The target is a transposase IS200-like domain-containing protein from Spirochaetes bacterium GWB1_48_6, possibly a single domain of it: MRKPRKLLEDARYHVTARTVHKRLLIENPEVKEMFLEVLERAKSKFTFKIDNFVLMNNHFHLIIQPGKSTSLSTIMKWILQTFAIRYNKANKLWGHFWGGRFFSSIIPNFKEYLRIFVYIDQNPVVVNLVKKAEDWLWGALSFRRRGCKKIIDDDMPWLQLCFPRHKQLLLT

The starting design is a helical minibinder of 65 residues: MSVMERYAARLVKAPTDEEVKAELQAYAEYLHNNPDLSMEEKREQLQKYLILVAEGIDEEERRNQ

In silico complex, binder last:
Amino acid sequence: MRKPRKLLEDARYHVTARTVHKRLLIENPEVKEMFLEVLERAKSKFTFKIDNFVLMNNHFHLIIQPGKSTSLSTIMKWILQTFAIRYNKANKLWGHFWGGRFFSSIIPNFKEYLRIFVYIDQNPVVVNLVKKAEDWLWGALSFRRRGCKKIIDDDMPWLQLCFPRHKQLLLT
Amino acid sequence: MSVMERYAARLVKAPTDEEVKAELQAYAEYLHNNPDLSMEEKREQLQKYLILVAEGIDEEERRNQ
């Protein structure tokens, strides 16, 4: 028995990773779609939830909740490696895409969760990519407004009241 | 004073997690049940409220350091 099981199995984490030298390697919409496809594939391969996300031009942010018996490190290493391999193959490159290991921190309470949730949504506004957060197509806020079920999982009850996921997708 | 500002003012200084959850849920219910708001207006108001609450949390953190 090397490590005890703890309540951290239901923990939520704030995860980020940046490209080598913070280069704008994720600026192209096709590259962004490739990353999102890797995320979708990860959802089929592992058990975890994504509460919020934003994909920027040289980094991303996630709020992620690993399922029981599923390591955050296993999930994130697979995502980063799978994407880097696909990117390099498509562009006839090799070497590092990501500048280093992903950074993660446990989200310790609801107040911190809310602060980070808002930070993720507002990131494209803060860095002057868009005037309104909902105009950034590459984040959970836009997915919620479009009724997209991909990638993001069960919303908090207070989100579901204004971003219903079930019946409105069926009516289009 | 706007409805949003009244809900934000219900949060006491240094609110608990449960107080924040309860007020956020109450405001979201107010929006959901308001027949005078379009879905887009409900979404915009919730987004603004979340920002306002997050700013209050940041301010509280600074005062406690």

The site combines a hydrophobic surface, formed by the target's Phe110, Leu114, Val118, Trp158, Leu161, Cys162 and Phe163, with charged borders: Lys111, Glu112 and Arg115 at one end, Glu134 and Arg145 at the other. The binder lays its second and third helices across it. All structures here are generated by a model, and effects on binding are predicted by scoring them, not measured.

## Position 29

Changing glutamate 29 to glutamine leaves predicted affinity about the same. The glutamate in the second helix only grazes the target's Leu161, whereas the neutral amide rests against it. Elsewhere, binder Arg43 loses its hydrogen bond to the backbone of target Arg145. The starting design remains the parent sequence.

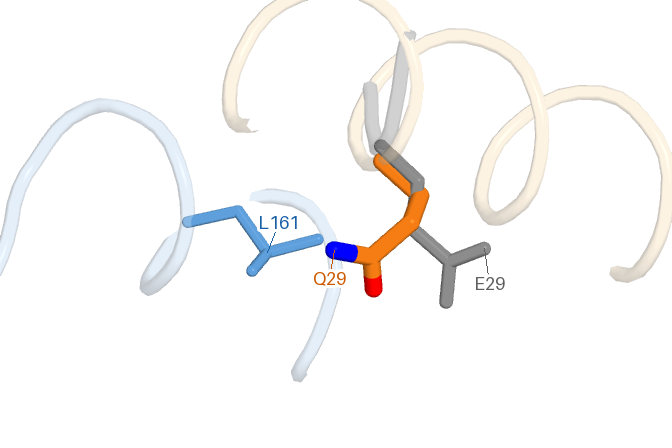
Glutamate 29 to glutamine beside Leu161, with the old side chain gray, the new one orange and target residues blue. In every panel, a dashed line is a polar contact in that particular model; the text follows the consensus of the predictions, so the two can differ.

## Positions 25, 31 and 57

A mutant combining glutamine 25 to tyrosine, leucine 31 to tryptophan and isoleucine 57 to glutamate scores far below the parent sequence. The original residues hydrogen-bond to the target's Trp158 backbone, lie against Cys162 and touch Lys111, respectively. The bulky rings may crowd the interface, but the mutant cannot be placed reliably, so the cause is uncertain.

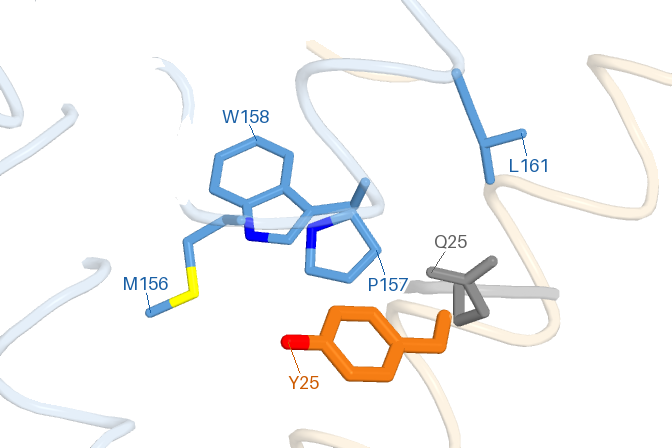
Glutamine 25 to tyrosine, with target Pro157, Trp158 and Leu161.

## Positions 24, 46 and 57

With leucine 24 to proline, leucine 46 to glutamine and isoleucine 57 to leucine, predicted affinity is much lower. In the parent sequence, Leu24 meets the target's Phe110, Leu114 and Trp158, and Leu46 meets Cys162 and Phe163. No dependable binding arrangement emerges. Proline disrupts helices and glutamine suits oily surroundings poorly, so either could contribute.

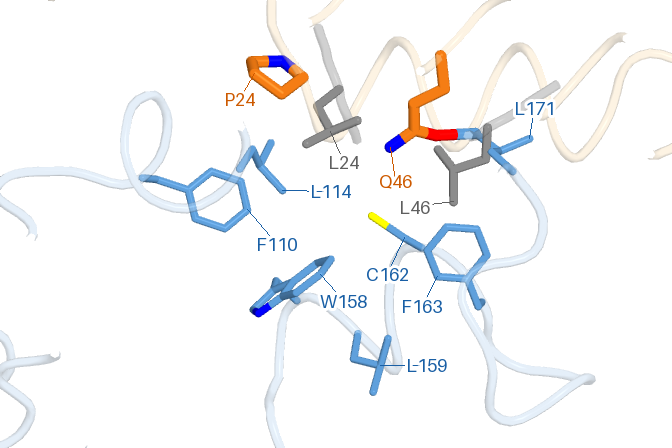
Leucine 24 to proline and leucine 46 to glutamine, with target Phe110, Leu114, Trp158, Cys162 and Phe163.

## Positions 24, 32 and 57

Together, leucine 24 to alanine, histidine 32 to glutamate and isoleucine 57 to leucine score far below the parent sequence. Ala24 gives up the leucine's hydrophobic partners and merely brushes target Cys162 and Phe163. Glu32 loses the histidine's packing and hydrogen bond with Leu161, while Leu57 keeps Lys111 and adds Arg115. The second helix's weakened hold is a plausible cause, though no substitution is isolated.

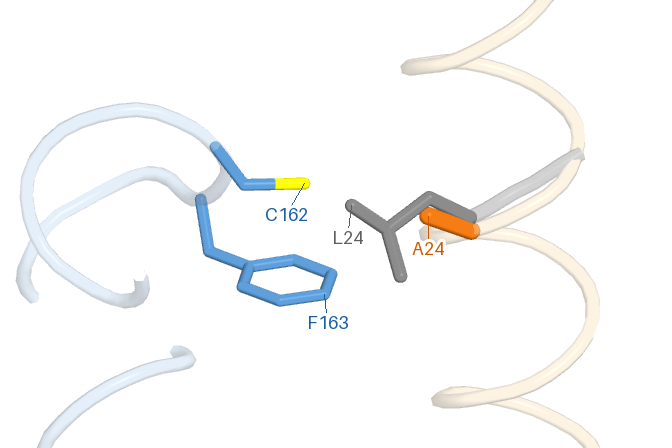
Leucine 24 to alanine near target Cys162 and Phe163, with the old binder superimposed on the new pose.

## Position 43

Arginine 43 to histidine makes no clear difference to predicted affinity. From the third helix, the ring preserves the hydrogen bond to the target's Cys162 backbone and the contact with Phe163, and it leans on Arg145 instead of bonding to its backbone. Some neighboring packing is lost, but arginine itself appears dispensable.

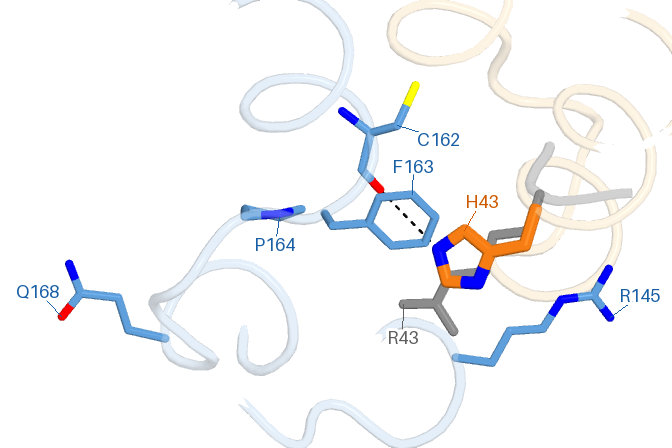
Arginine 43 to histidine, with target Arg145, Cys162 and Phe163.

## Position 50

Replacing leucine 50 with phenylalanine lowers predicted affinity sharply. The ring reaches beyond target Trp158 to Leu114 and Phe117, but the binder's Gln25 and Arg43 lose hydrogen bonds and Ala28 leaves target Leu161. A broad, rigid side chain may fit here only at the expense of the surrounding interface.

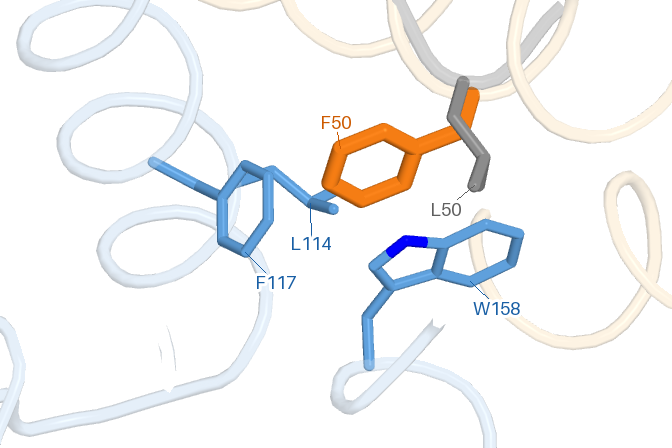
Leucine 50 to phenylalanine among target Leu114, Phe117 and Trp158, with the old binder superimposed on the new pose.

## Position 61

The glutamate 61 to aspartate mutant scores level with the parent sequence. The shorter acid gains a salt bridge with target Arg115 but stays near the like-charged Glu112, so attraction still comes paired with repulsion.

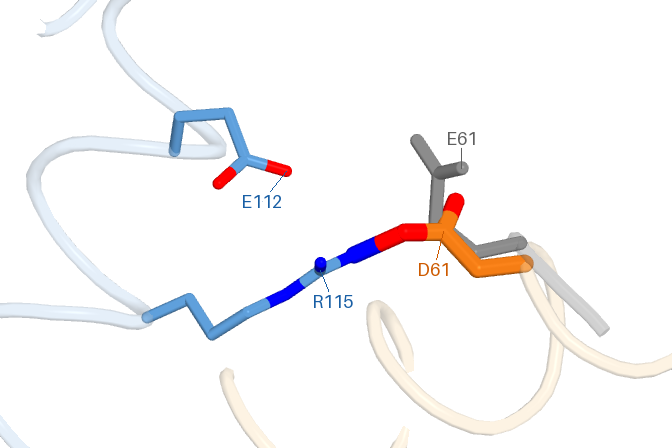
Glutamate 61 to aspartate, with target Glu112 and Arg115.

## Position 50 again

Predicted affinity holds steady with leucine 50 to methionine. The new side chain keeps target Trp158 and also reaches Phe117 and Val118. Its flexibility probably lets it fit where phenylalanine is costly, although the added contacts bring no evident gain.

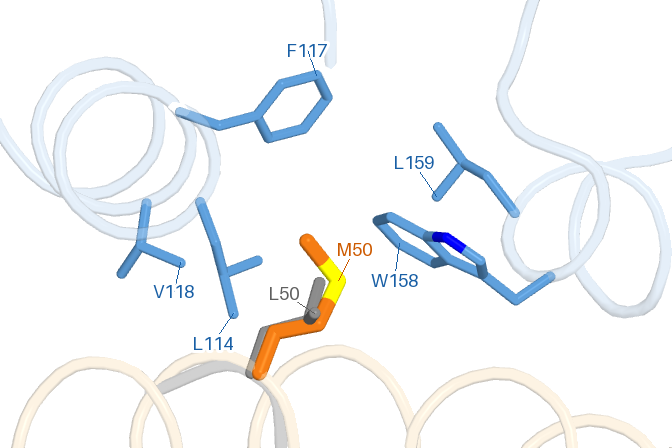
Leucine 50 to methionine, with target Phe117, Val118 and Trp158.

## Position 28

Alanine 28 to valine scores above the parent sequence and replaces it. Both residues sit against target Trp158 and Leu161, and the larger valine may fill that hydrophobic space more snugly. Distant contacts change too: binder Leu11 takes over from Leu24 against target Leu114, and the backbone of Val12 and Ala14 bonds to target Lys111 in place of Pro15 and Asp17. The gain may therefore not be purely local.

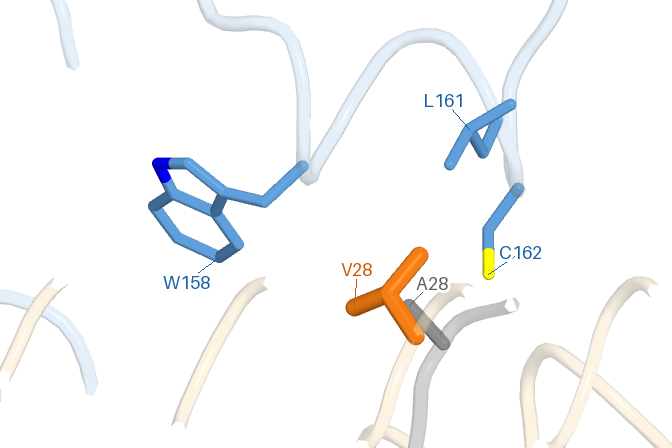
Alanine 28 to valine, with target Trp158, Leu161 and Cys162.

## Position 25

Shortening glutamine 25 to asparagine leaves predicted affinity essentially unchanged. In this parent sequence the glutamine only skims target Pro157, Trp158 and Leu161, and asparagine skims Trp158 alone, so there seems little to lose.

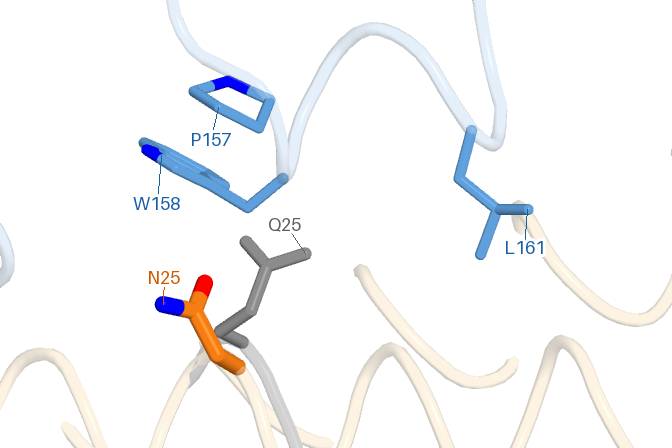
Glutamine 25 to asparagine, with target Pro157, Trp158 and Leu161.

## Positions 13, 53 and 54

Combining lysine 13 to phenylalanine, valine 53 to lysine and alanine 54 to tyrosine gives much lower predicted affinity. Positions 13 and 53 have only glancing contacts before and after. Ala54 sits against target Val118, whereas Tyr54 lies on Leu114 and Arg115 and bonds to the Lys111 backbone. The binder shifts, and its Asp58 loses a salt bridge with Arg115. Crowding by tyrosine is one possible explanation, but the other substitutions may share responsibility.

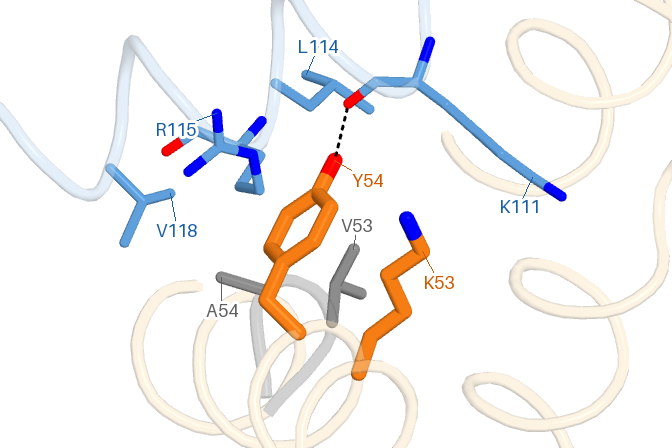
Alanine 54 to tyrosine and valine 53 to lysine, with target Lys111, Leu114, Arg115 and Val118.

## Positions 20, 43 and 44

Predicted affinity is higher with valine 20 to alanine, arginine 43 to glutamine and glutamate 44 to aspartate, and this mutant becomes the parent sequence. Ala20 keeps target Phe110 but releases Lys111. Gln43 retains the Cys162 backbone bond and Phe163 contact without a positive charge. Asp44, though close to target Glu134, forms a salt bridge with Arg145, which the glutamate hardly reached. Binder Gln47 also regains its packing on Leu141 and hydrogen bond to Arg145. A better polar fit around Arg145 may explain the gain, but the credit belongs to the set.

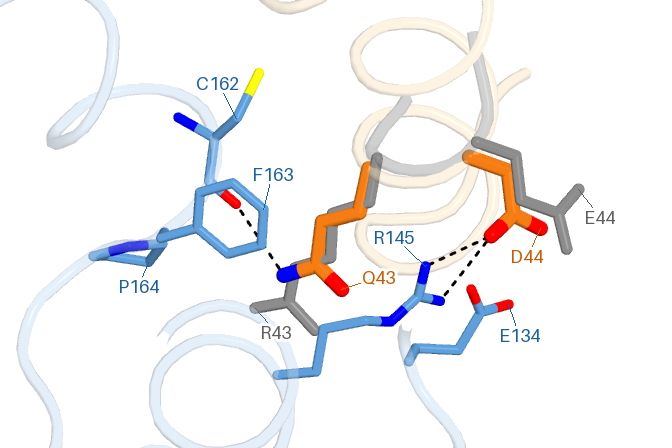
Arginine 43 to glutamine and glutamate 44 to aspartate, with target Glu134, Arg145, Cys162 and Phe163.

## Position 61 again

On the new parent sequence, glutamate 61 to aspartate again scores about the same. This time the substitution removes a salt bridge with target Arg115, while Glu112 stays close. Since neither gaining nor losing this bridge registers, it probably contributes little.

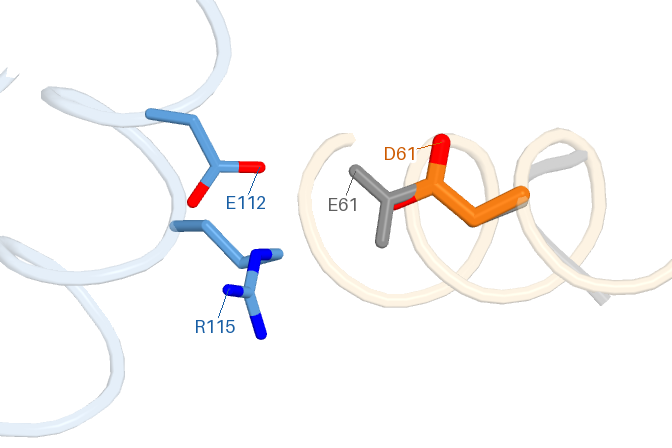
Glutamate 61 to aspartate, with target Glu112 and Arg115.

## Position 21

Lysine 21 to tryptophan has no appreciable effect on predicted affinity. The lysine touches target Phe110, and the indole spreads further onto Leu7, Met156, Pro157 and Trp158. The contacts do not explain why this broader packing earns nothing.

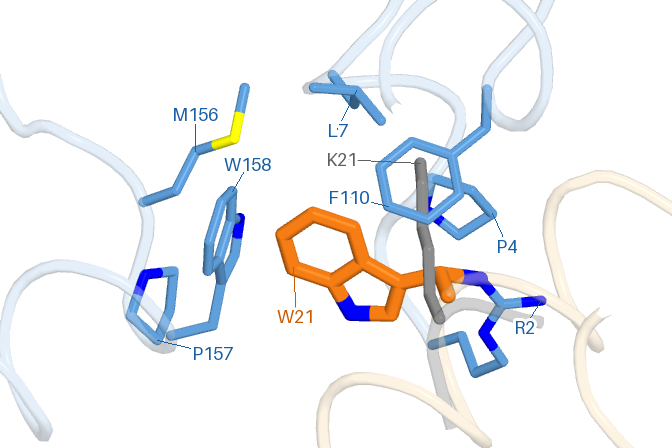
Lysine 21 to tryptophan, with target Leu7, Phe110, Met156, Pro157 and Trp158.

## Positions 14, 25 and 40

A mutant carrying alanine 14 to leucine, glutamine 25 to leucine and glutamate 40 to arginine scores on a par with the parent sequence. Position 14 bonds to target Lys111 through its backbone, which leucine preserves. Leu25 trades a hydrogen bond to the Trp158 backbone for packing on Pro157 and Trp158. Arg40 presses against target Arg145, which the glutamate only grazed, bringing like charges together. Gains and losses may cancel.

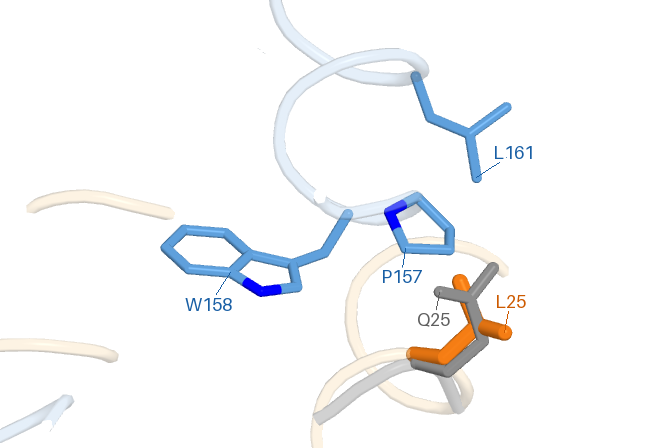
Glutamine 25 to leucine, with target Pro157, Trp158 and Leu161.

## Position 17

Trimming aspartate 17 to alanine leaves predicted affinity much as it was. The aspartate, early in the second helix, lies against target Asn109 and Phe110 and bonds to the Phe110 backbone. Alanine keeps only a faint touch on Phe110, suggesting that these interactions are expendable.

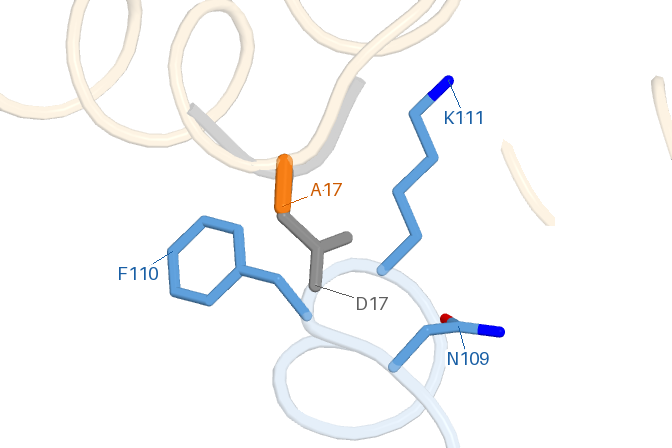
Aspartate 17 to alanine, with target Asn109, Phe110 and Lys111.

## Positions 46, 50 and 61

Leucine 46 to histidine, leucine 50 to glutamate and glutamate 61 to glutamine together score below the parent sequence. His46 keeps target Cys162 and adds Trp158, and Gln61 exchanges the Arg115 salt bridge for a hydrogen bond to Glu112. Glu50 abandons Trp158 and approaches the target's acidic Asp121. Swapping hydrophobic packing for repulsion is a likely cost, although it is not tested alone.

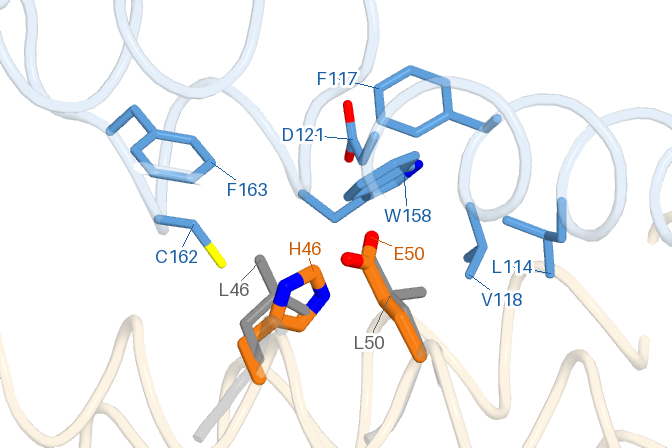
Leucine 50 to glutamate and leucine 46 to histidine, with target Asp121, Trp158 and Cys162.

## Position 40

With glutamate 40 to glutamine, predicted affinity is effectively unaltered. Both side chains make only marginal contact with target Arg145, so the charge here seems to matter little.

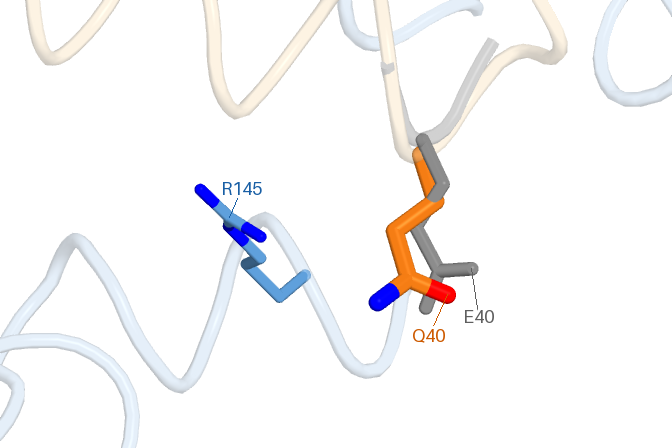
Glutamate 40 to glutamine beside target Arg145.

## The resulting design

The best design carries alanine 28 to valine, valine 20 to alanine, arginine 43 to glutamine and glutamate 44 to aspartate. It scores far above the start, and its interface is modelled with confidence.

Its sequence is: MSVMERYAARLVKAPTDEEAKAELQAYVEYLHNNPDLSMEEKQDQLQKYLILVAEGIDEEERRNQ

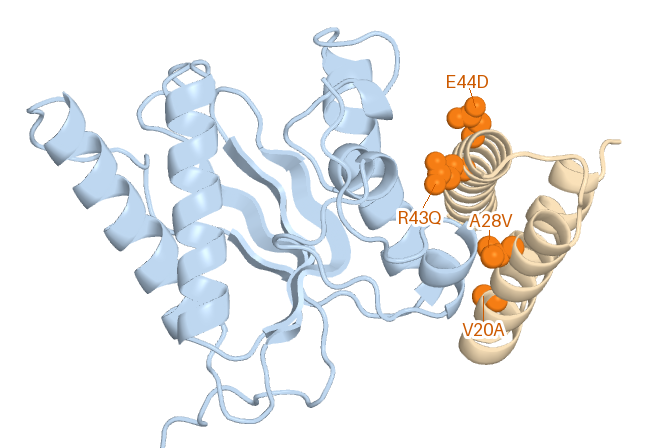
The final complex, with the target pale blue, the binder pale orange and the substituted side chains as orange spheres.

## What this target asks of a binder

The predictions favor moderately sized hydrophobic side chains around target Trp158: valine at binder position 28, the only substitution to help on its own, and leucine or methionine at 50. They also support retaining Leu24, Leu46, His32 and the small Ala54, although these change only in combinations.

Near target Arg145 and Cys162, they favor a polar set of Gln43, Asp44 and Gln47, accompanied by Ala20 against Phe110. At the other border, the binder's backbone bonds to target Lys111 and Asp58 pairs with Arg115. Binder positions 17, 21, 25, 29, 40 and 61 each tolerate a substitution without predicted benefit.

The predictions argue most directly against phenylalanine at 50, and more tentatively against an acid there, a large ring at 54, or proline or alanine at 24. Extra contacts alone do not raise predicted affinity, and what appears to count is filling the hydrophobic surface without unseating the neighboring residues.